# Shaping an antibody to the surface of acylphosphatase

A phenylalanine in a surface loop marks this site on an acylphosphatase from Lactobacillales. Nearby, a glycine-rich loop leads into a helix carrying an arginine and a tyrosine. The binder is an antibody Fv.

Target sequence: MKHLSINVDGLVQGVGFRYSTLQVAVELGVTGTVRNELDGSVSIEAEAPQKELYIFLNRVKSSPSPFGKVRKLDYTFSDDLQHYKKFTVIG

Starting design: VH: DVKLVESGGGLVKPGGSLKLSCAASGFTISNYMMSWVRQTPEKRLEWVAIIAQDARYKYYSDSVKGRFTISRDNAKNTLYLQMSSLKSEDTAMYYCTRNHPAEKDGLGLEYWGQGTSVTVSS VL: DIQMTQSPASLSASVGETVTITCRASGNISFFLAWYQQKQGKSPQLLVYNTNNLADGVPSRFSGSGSGTQYSLKINSLQPEDFGSYYCQHYFTRQLTFGGGTKLEIK

This is the structural model for those sequences.
């Protein structure tokens, strides 16, 4: 189990990005959160085994929404687990 | 009040051109994806085109790709549809539509104008 | 392209009855589905988005459900103002296809 933090910049708000990210997380058994940020970016916190997290990261990088465009993606892995029970859109 | 008003429809011969306009009021279109949807005489709904908030990305149904161009002028709060090489199957009521705001996180067509009629006939 | 098959094409029901309209997608659309109502002589109006979220101002007697390729709109306790046409639409791909519609007539 690892923790993955992602910040995504681009055309990522108002395009179904968070809902699409939620659907990808459910498919992969990833828990965590996704939210819109005031600066127009999207922040994701994700927890799963490392293999699933790399699959998840690649799906986010390519935009899970057909209308989204990811221009910049920053991410960090850690062992500091928050122990999320599900994947939630929080803001 | 959110309001979308389409104009520019009319009767045109096959192969002709029309430009549709949609004037928006009560909101700023720059914050929304916008779409054109048409309703045929048989009452079928057909999506035509969608344009991103900043106009960089535009997508078309296969039935109109190469013939129609969606555009927006965010300063004038107006959406456009340039139609060329018109065919009889393009005969329809054309609706301007607004997608959900970012907060709803969906792509439902939340607001619809009253439509402008396009008839393509010899 | 994903095709939407909507059924029934027409339906008659009495005030107070419960009705269900269905849409079948030719491929998985993963909950990316909306429902619209169009009353005679009016523009369509959004009822439901993302399968089961009611649009603002839509009465709670409307509900959406489904997953994968099978989706439904249910109207409990049908009211006279509910007659008209109903359309589903997916937005899982860049071809945003509508179903063929269901005409609901009140007896």
């Amino acid at each position: 189990m690892k923790h993955l933090s992602i910040n995504v910049d681009g055309l990522v708000q108002g395009v179904g990005f968070r809902y699409s990210t939620l659907q990808v997380a459910v498919e992969l058994g990833v828990t965590g959160t996704v939210r819109n940020e005031l600066d127009g970016s999207v922040s994701i916190e994700a927890e799963a085994p490392q293999k699933e997290l790399y699959i998840f990261l690649n799906r986010v990088k390519s935009s899970p929404s057909p209308f989204g465009k990811v221009r910049k993606l920053d991410y960090t892995f850690s062992d500091d687990l928050q122990h999320y029970k599900k994947f939630t859109v929080i803001g | 009040d959110v309001k979308l008003v389409e104009s520019g429809g009319g009767l045109v011969k096959p192969g002709g051109s029309l430009k549709l306009s949609c004037a928006a009021s009560g909101f700023t279109i720059s914050n929304y994806m916008m779409s054109w949807v048409r309703q045929t005489p048989e009452k079928r709904l057909e999506w035509v085109a969608i344009i991103a908030q900043d106009a960089r990305y535009k997508y078309y149904s296969d039935s109109v790709k190469g013939r129609f161009t969606i555009s927006r002028d965010n300063a004038k709060n107006t959406l456009y549809l340039q139609m060329s090489s018109l065919k009889s199957e393009d005969t329809a009521m054309y609706y301007c539509t607004r997608n959900h705001p970012a907060e709803k996180d969906g792509l439902g067509l939340e607001y619809w104008g009253q439509g402008t009629s396009v008839t393509v006939s010899s | 392209d994903i095709q939407m098959t909507q059924s029934p094409a027409s339906l008659s029901a009495s005030v107070g009855e419960t009705v269900t309209i269905t849409c079948r997608a030719s491929g998985n659309i993963s909950f990316f589905l909306a429902w619209y109502q169009q009353k005679q002589g009016k523009s369509p109006q959004l009822l439901v988005y993302n399968t089961n979220n009611l649009a603002d101002g839509v009465p709670s007697r409307f509900s959406g459900s489904g997953s994968g390729t099978q989706y439904s709109l249910k109207i409990n306790s049908l009211q006279p103002e509910d007659f008209g046409s109903y359309y589903c639409q997916h937005y899982f791909t860049r071809q945003l296809t509508f179903g063929g519609g269901t005409k609901l007539e009140i007896k």

All structures and outcomes here are computed predictions, with no laboratory measurement behind them. Heavy-chain residues carry the prefix H:, light-chain residues L:, and target residues none. Numbering is sequential along each chain rather than by an antibody scheme.

At the start, H:M33, H:I50, H:Y59, H:L107 and L:L96 surround the phenylalanine, F67. H:D105 forms a salt bridge with R18, while L:F31 and L:F32 rest against Y19. Each mutant is compared with the parent sequence, the best design up to that point.

## Mutant 1

Q: What do H:Y57->F in CDR-H2 and H:D105->N in CDR-H3 do?

A: The modelled interface deteriorates, and the parent sequence stays. H:F57 keeps L11 but trades K69 for V15 and F67. Neutral H:N105 loses the aspartate's salt bridge to R18 and its hydrogen bonds to the R18 and Y19 backbone. The missing charge is a likely cause, though neither substitution is tested alone.

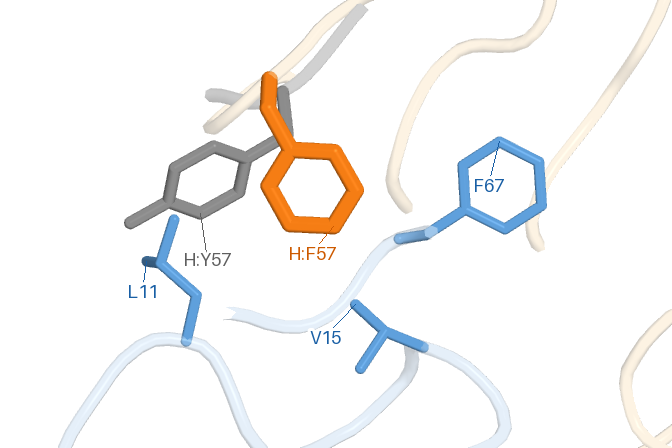
H:Y57->F near L11, V15 and F67, with the old binder laid onto the new pose (old side chain gray, new orange, target blue). Only one of the repeated predictions is pictured each time, with dashes for its possible hydrogen bonds; the text goes by what most predictions agree on, which may be fewer bonds.

## Mutant 2

Q: How does H:L107->P in CDR-H3 fare with L:F92->D in CDR-L3?

A: The modelled interface deteriorates sharply, so both are dropped. H:L107 lies against V15 and F67 in the parent, and L:F92 grazes P66, but the mutant cannot be placed reliably on the target. Proline may distort its loop, or aspartate may bring charge too near a nonpolar patch.

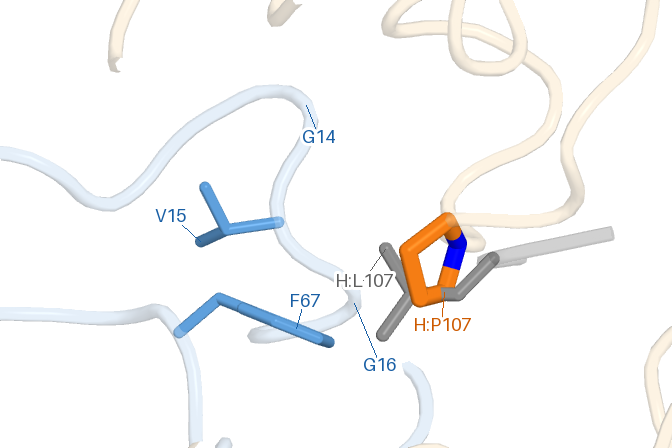
H:L107->P with G14, V15, G16 and F67.

## Mutant 3

Q: What follows from L:Y91->F and L:R94->H, both in CDR-L3?

A: The modelled interface improves, giving a new parent sequence. L:F91 settles against F67, which the tyrosine only brushes. L:H94 keeps the hydrogen bond to the P66 backbone, packs on F67 and removes a positive charge from beside K69. Closer ring packing and less repulsion may both contribute.

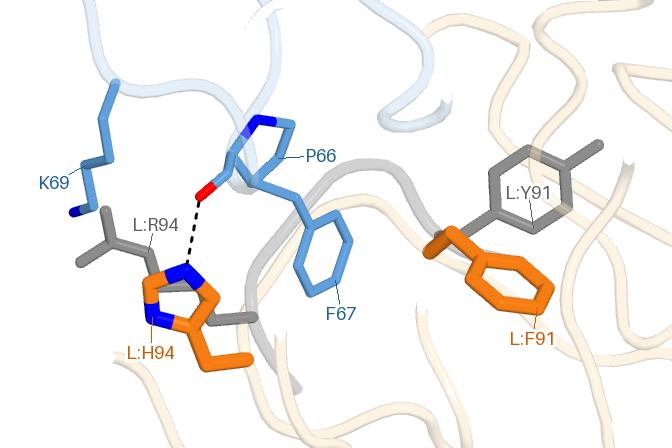
L:R94->H and L:Y91->F with P66, F67 and K69.

## Mutant 4

Q: What happens with L:F91->G?

A: The modelled interface deteriorates, and the parent sequence stands. Glycine gives up the packing on F67, and H:L107 loses G16. Some side chain here probably helps support the neighbouring loops.

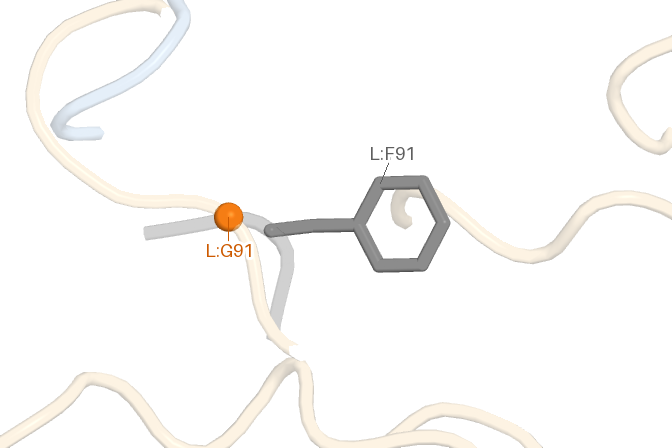
L:F91->G, with the old binder laid onto the new pose and no target residue close enough to draw.

## Mutant 5

Q: How does CDR-H3 respond to H:P101->G and H:A102->K?

A: With this pair the modelled interface improves, and both are carried forward. H:K102 keeps the alanine's backbone hydrogen bonds to R18 and N36 and lays its longer side chain against Q13. H:G101 just reaches G14, where proline has no steady contact, and may let the loop relax. The gain comes even though L:F91 eases off F67.

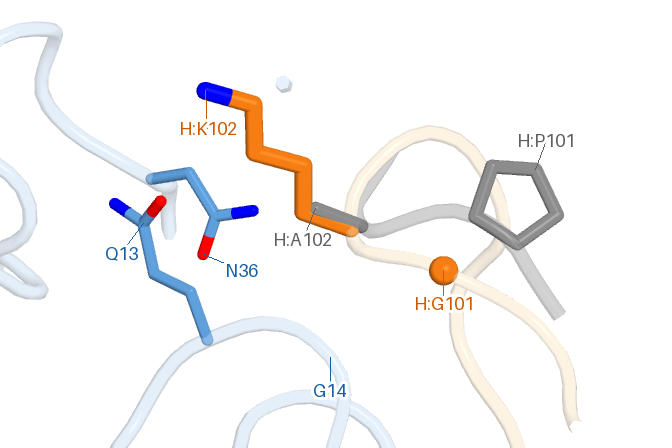
H:A102->K and H:P101->G with Q13, G14 and N36.

## Mutant 6

Q: What about H:H100->L in CDR-H3 with L:F91->Q?

A: The modelled interface is essentially unchanged, so the parent sequence remains. Before and after, H:100 only skims G14, and L:91 only skims P66 and F67. An aromatic ring at L:91 thus seems dispensable in this setting.

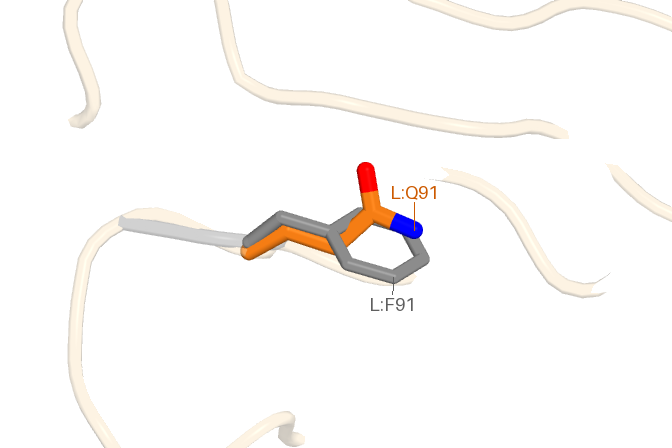
L:F91->Q, with no target residue close enough to draw.

## Mutant 7

Q: What comes of H:D54->N in CDR-H2 and L:F31->V in CDR-L1?

A: The modelled interface deteriorates, and neither is kept. H:N54 loses the aspartate's faint contact with R71. L:V31 still meets Y19 but loses Q23 and a backbone hydrogen bond to Y19, so valine may be too short to span the helix face. H:Q53 also loses its bonds to Q13 and G14.

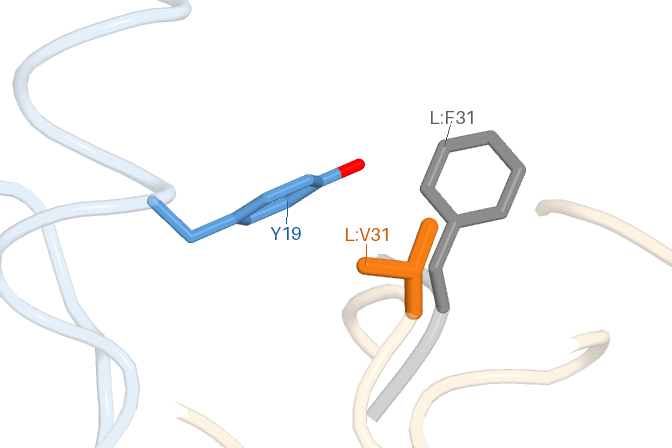
L:F31->V beside Y19, with the old binder laid onto the new pose.

## Mutant 8

Q: What is the effect of H:L107->E with L:F92->T?

A: The modelled interface deteriorates markedly, and the pair is discarded. H:E107 keeps V15 and hydrogen-bonds to the G16 backbone but lacks the leucine's packing on F67. L:92 stays peripheral, while L:H94 loses its bond to P66. One new hydrogen bond probably cannot repay placing a charge among nonpolar groups, though the threonine may share responsibility.

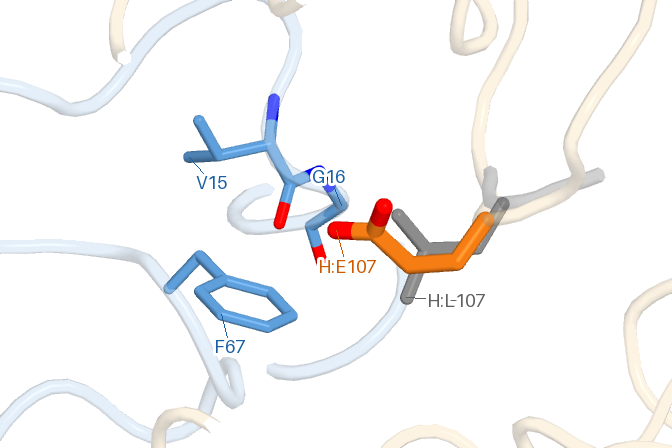
H:L107->E with V15, G16 and F67.

## Mutant 9

Q: How do H:Q53->N in CDR-H2 and H:K104->Y in CDR-H3 perform?

A: Here the modelled interface deteriorates, leaving the parent sequence in place. Glutamine hydrogen-bonds to the backbone of Q13 and G14; the shorter asparagine keeps Q13 and meets L11 but misses G14. H:Y104 loses the lysine's backbone bond to R18. Either loss could loosen the hold on this loop and helix.

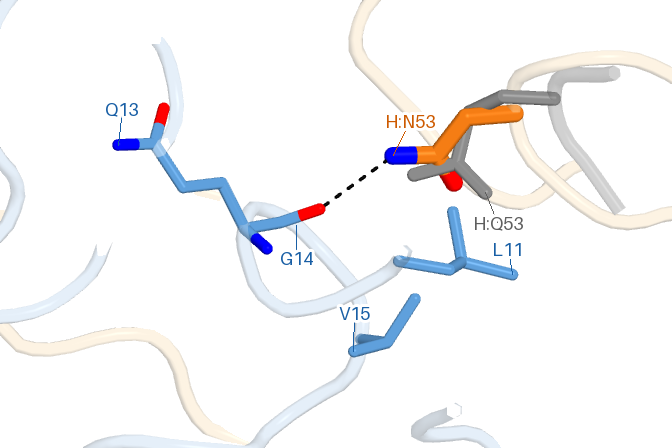
H:Q53->N with L11, Q13, G14 and V15.

## Mutant 10

Q: What does L:F32->Y in CDR-L1 do?

A: The modelled interface holds about level, and the substitution is not adopted. Tyrosine keeps the packing on Y19 and S20, adds P66, and hydrogen-bonds to S20 and the P64 backbone. L:N50 meanwhile loses its bond to Y19. The new bonds may merely replace bonds to water.

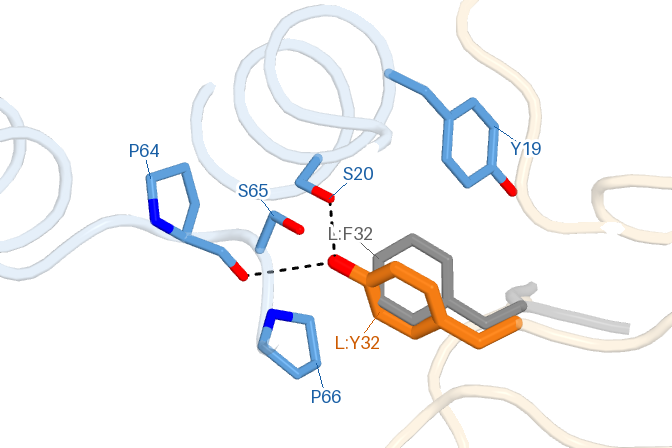
L:F32->Y with Y19, S20, P64 and P66.

## Mutant 11

Q: What results from H:L107->F and L:F91->W?

A: The modelled interface deteriorates, so the parent sequence continues. L:W91 now presses on F67, but H:F107 retains only G16, giving up V15 and F67. L:H94 loses its bond to P66. The two larger rings may crowd each other.

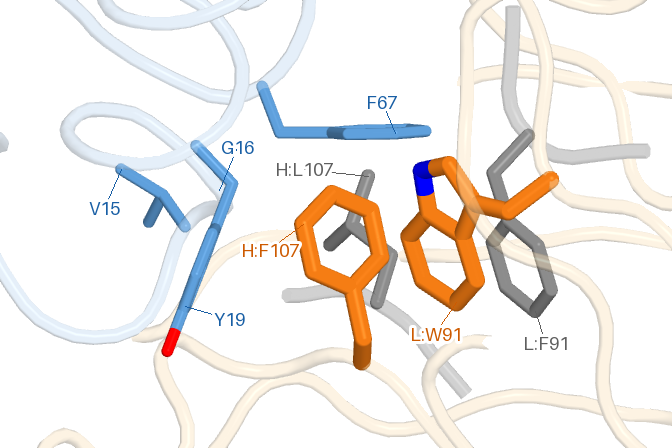
H:L107->F and L:F91->W with V15, G16, Y19 and F67.

## Mutant 12

Q: How does L:T51->R in CDR-L2 fare?

A: There is no appreciable change in the modelled interface, and threonine stays. It only brushes Y19, and arginine finds no lasting partner, suggesting a position at the margin of the site.

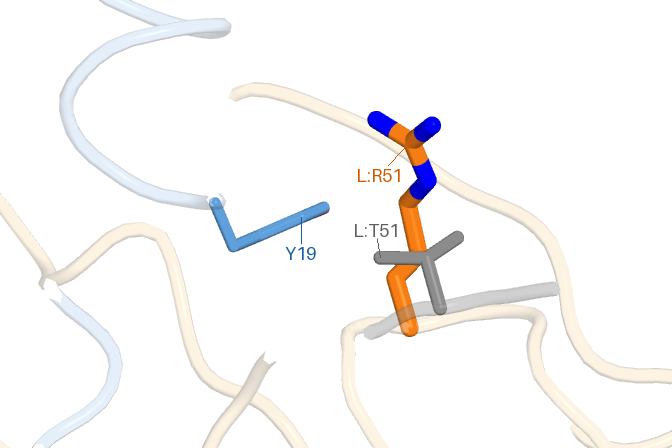
L:T51->R near Y19.

## Mutant 13

Q: What happens with H:A52->L in CDR-H2?

A: The modelled interface improves, and this mutant becomes the parent sequence. Alanine hardly reaches L11, whereas leucine packs against both L11 and F67, apparently filling a nonpolar gap. H:I50 and H:Y57 give up their respective contacts with F67 and L11, and H:D105 gains a bond to the G14 backbone.

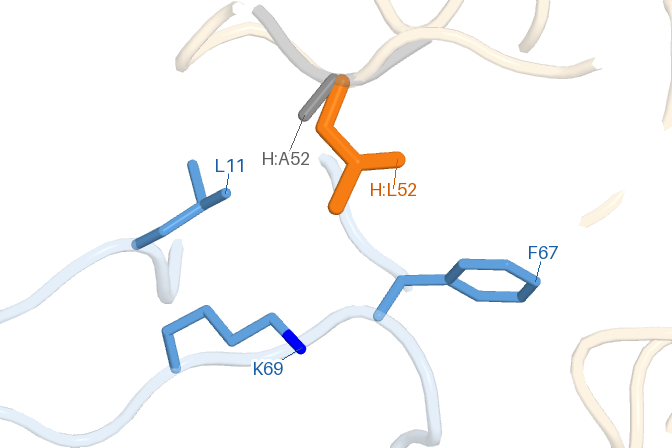
H:A52->L with L11, F67 and K69.

## Mutant 14

Q: What follows from H:G101->R?

A: The modelled interface deteriorates, and glycine is retained. Arginine packs on G14, which glycine only grazes, but neighbouring H:K102 loses Q13 and its backbone bonds to R18 and N36. The added bulk seems to push the loop out of position.

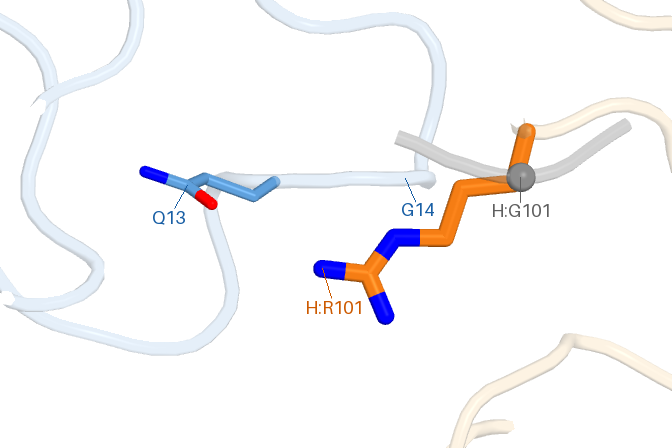
H:G101->R with Q13 and G14.

## Mutant 15

Q: How does CDR-H2 respond to H:L52->V and H:Y57->I?

A: The modelled interface deteriorates, and both are set aside. Valine still reaches L11 and F67, but isoleucine only skims K69, on which the tyrosine packs. H:Y59 also trades its hydrogen bond to K69 for one to the P66 backbone. A weaker hold on K69 may explain the result.

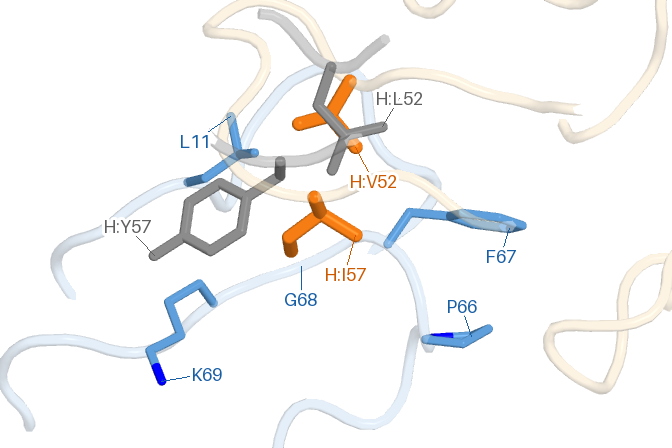
H:L52->V and H:Y57->I with L11, P66, F67 and K69.

## Mutant 16

Q: What comes of H:Y57->R with L:T93->V in CDR-L3?

A: A steep deterioration of the modelled interface follows, and the parent sequence stays. H:R57 hydrogen-bonds to the F67 backbone instead of packing on K69, whose positive charge may repel it. H:Y59 loses its bond to K69, and L:L96 loses F67. L:93 remains marginal, but its share is not isolated.

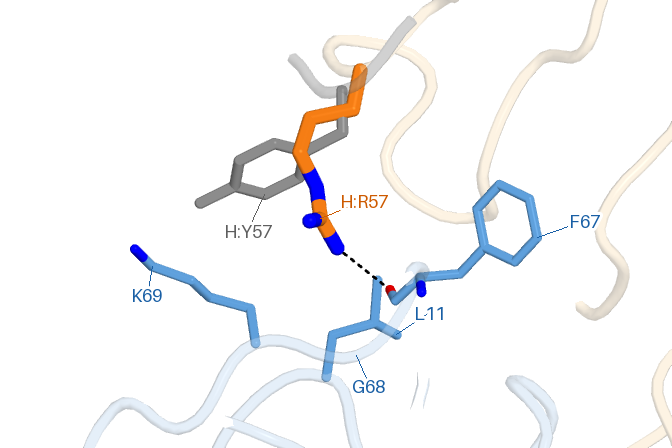
H:Y57->R with L11, F67, G68 and K69.

## Mutant 17

Q: What do H:M33->F in CDR-H1 and H:Q53->K do?

A: The modelled interface deteriorates greatly, and neither is kept. H:F33 meets V15 and F67 as methionine does, but H:K53 loses the glutamine's packing on L11 and its bond to G14. H:D105 loses bonds to the G14 and V15 backbone. The rigid ring, the missing amide or both may unseat this loop.

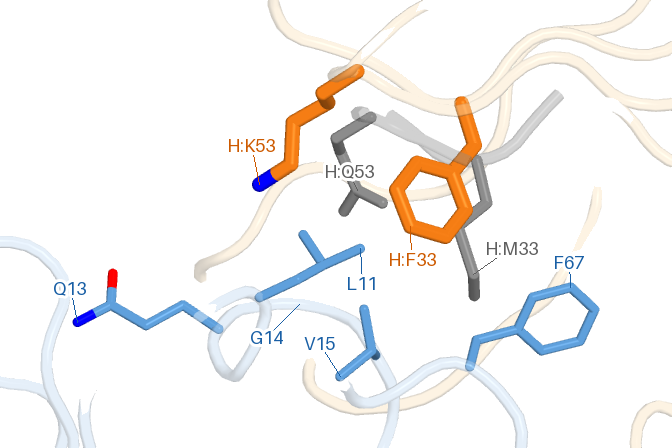
H:M33->F and H:Q53->K with L11, Q13, G14, V15 and F67.

## The resulting design

Mutant 13 is the best overall, carrying H:A52->L, H:P101->G, H:A102->K, L:Y91->F and L:R94->H. Its interface is predicted with confidence and is much improved over the starting model.

Final design: VH: DVKLVESGGGLVKPGGSLKLSCAASGFTISNYMMSWVRQTPEKRLEWVAIILQDARYKYYSDSVKGRFTISRDNAKNTLYLQMSSLKSEDTAMYYCTRNHGKEKDGLGLEYWGQGTSVTVSS VL: DIQMTQSPASLSASVGETVTITCRASGNISFFLAWYQQKQGKSPQLLVYNTNNLADGVPSRFSGSGSGTQYSLKINSLQPEDFGSYYCQHFFTHQLTFGGGTKLEIK

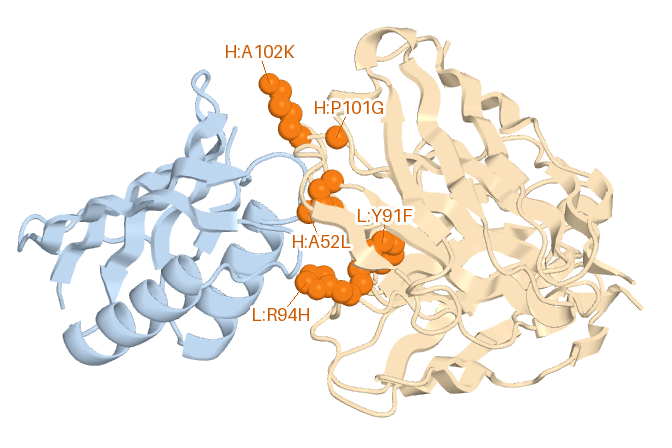
The whole final complex, target pale blue and binder pale orange, with side chains that differ from the start as orange spheres.

## What this target wants

Around F67, the predictions favor nonpolar side chains of moderate size: leucine at H:52, which also covers L11, along with H:M33, H:L107 and L:L96. L:H94 suits the P66 backbone beside K69. L:91 accepts phenylalanine or, in one pairing, glutamine, but glycine does worse.

From G14 to R18, the models favor polar partners. H:D105 bonds to the target's backbone and pairs with R18, H:Q53 reaches G14, and H:K102, next to a small H:G101, holds Q13, R18 and N36. At the edges, they favor tyrosines at H:57 and H:59 against K69, and aromatic rings at L:31 and L:32 against the helix.

The predictions disfavor arginine at H:101. On the less certain evidence of paired substitutions, they also argue against neutralizing H:D105, replacing H:Q53 or H:Y57, and putting proline, glutamate or phenylalanine at H:107. An extra contact seems of little value when it costs the neighbouring residues theirs.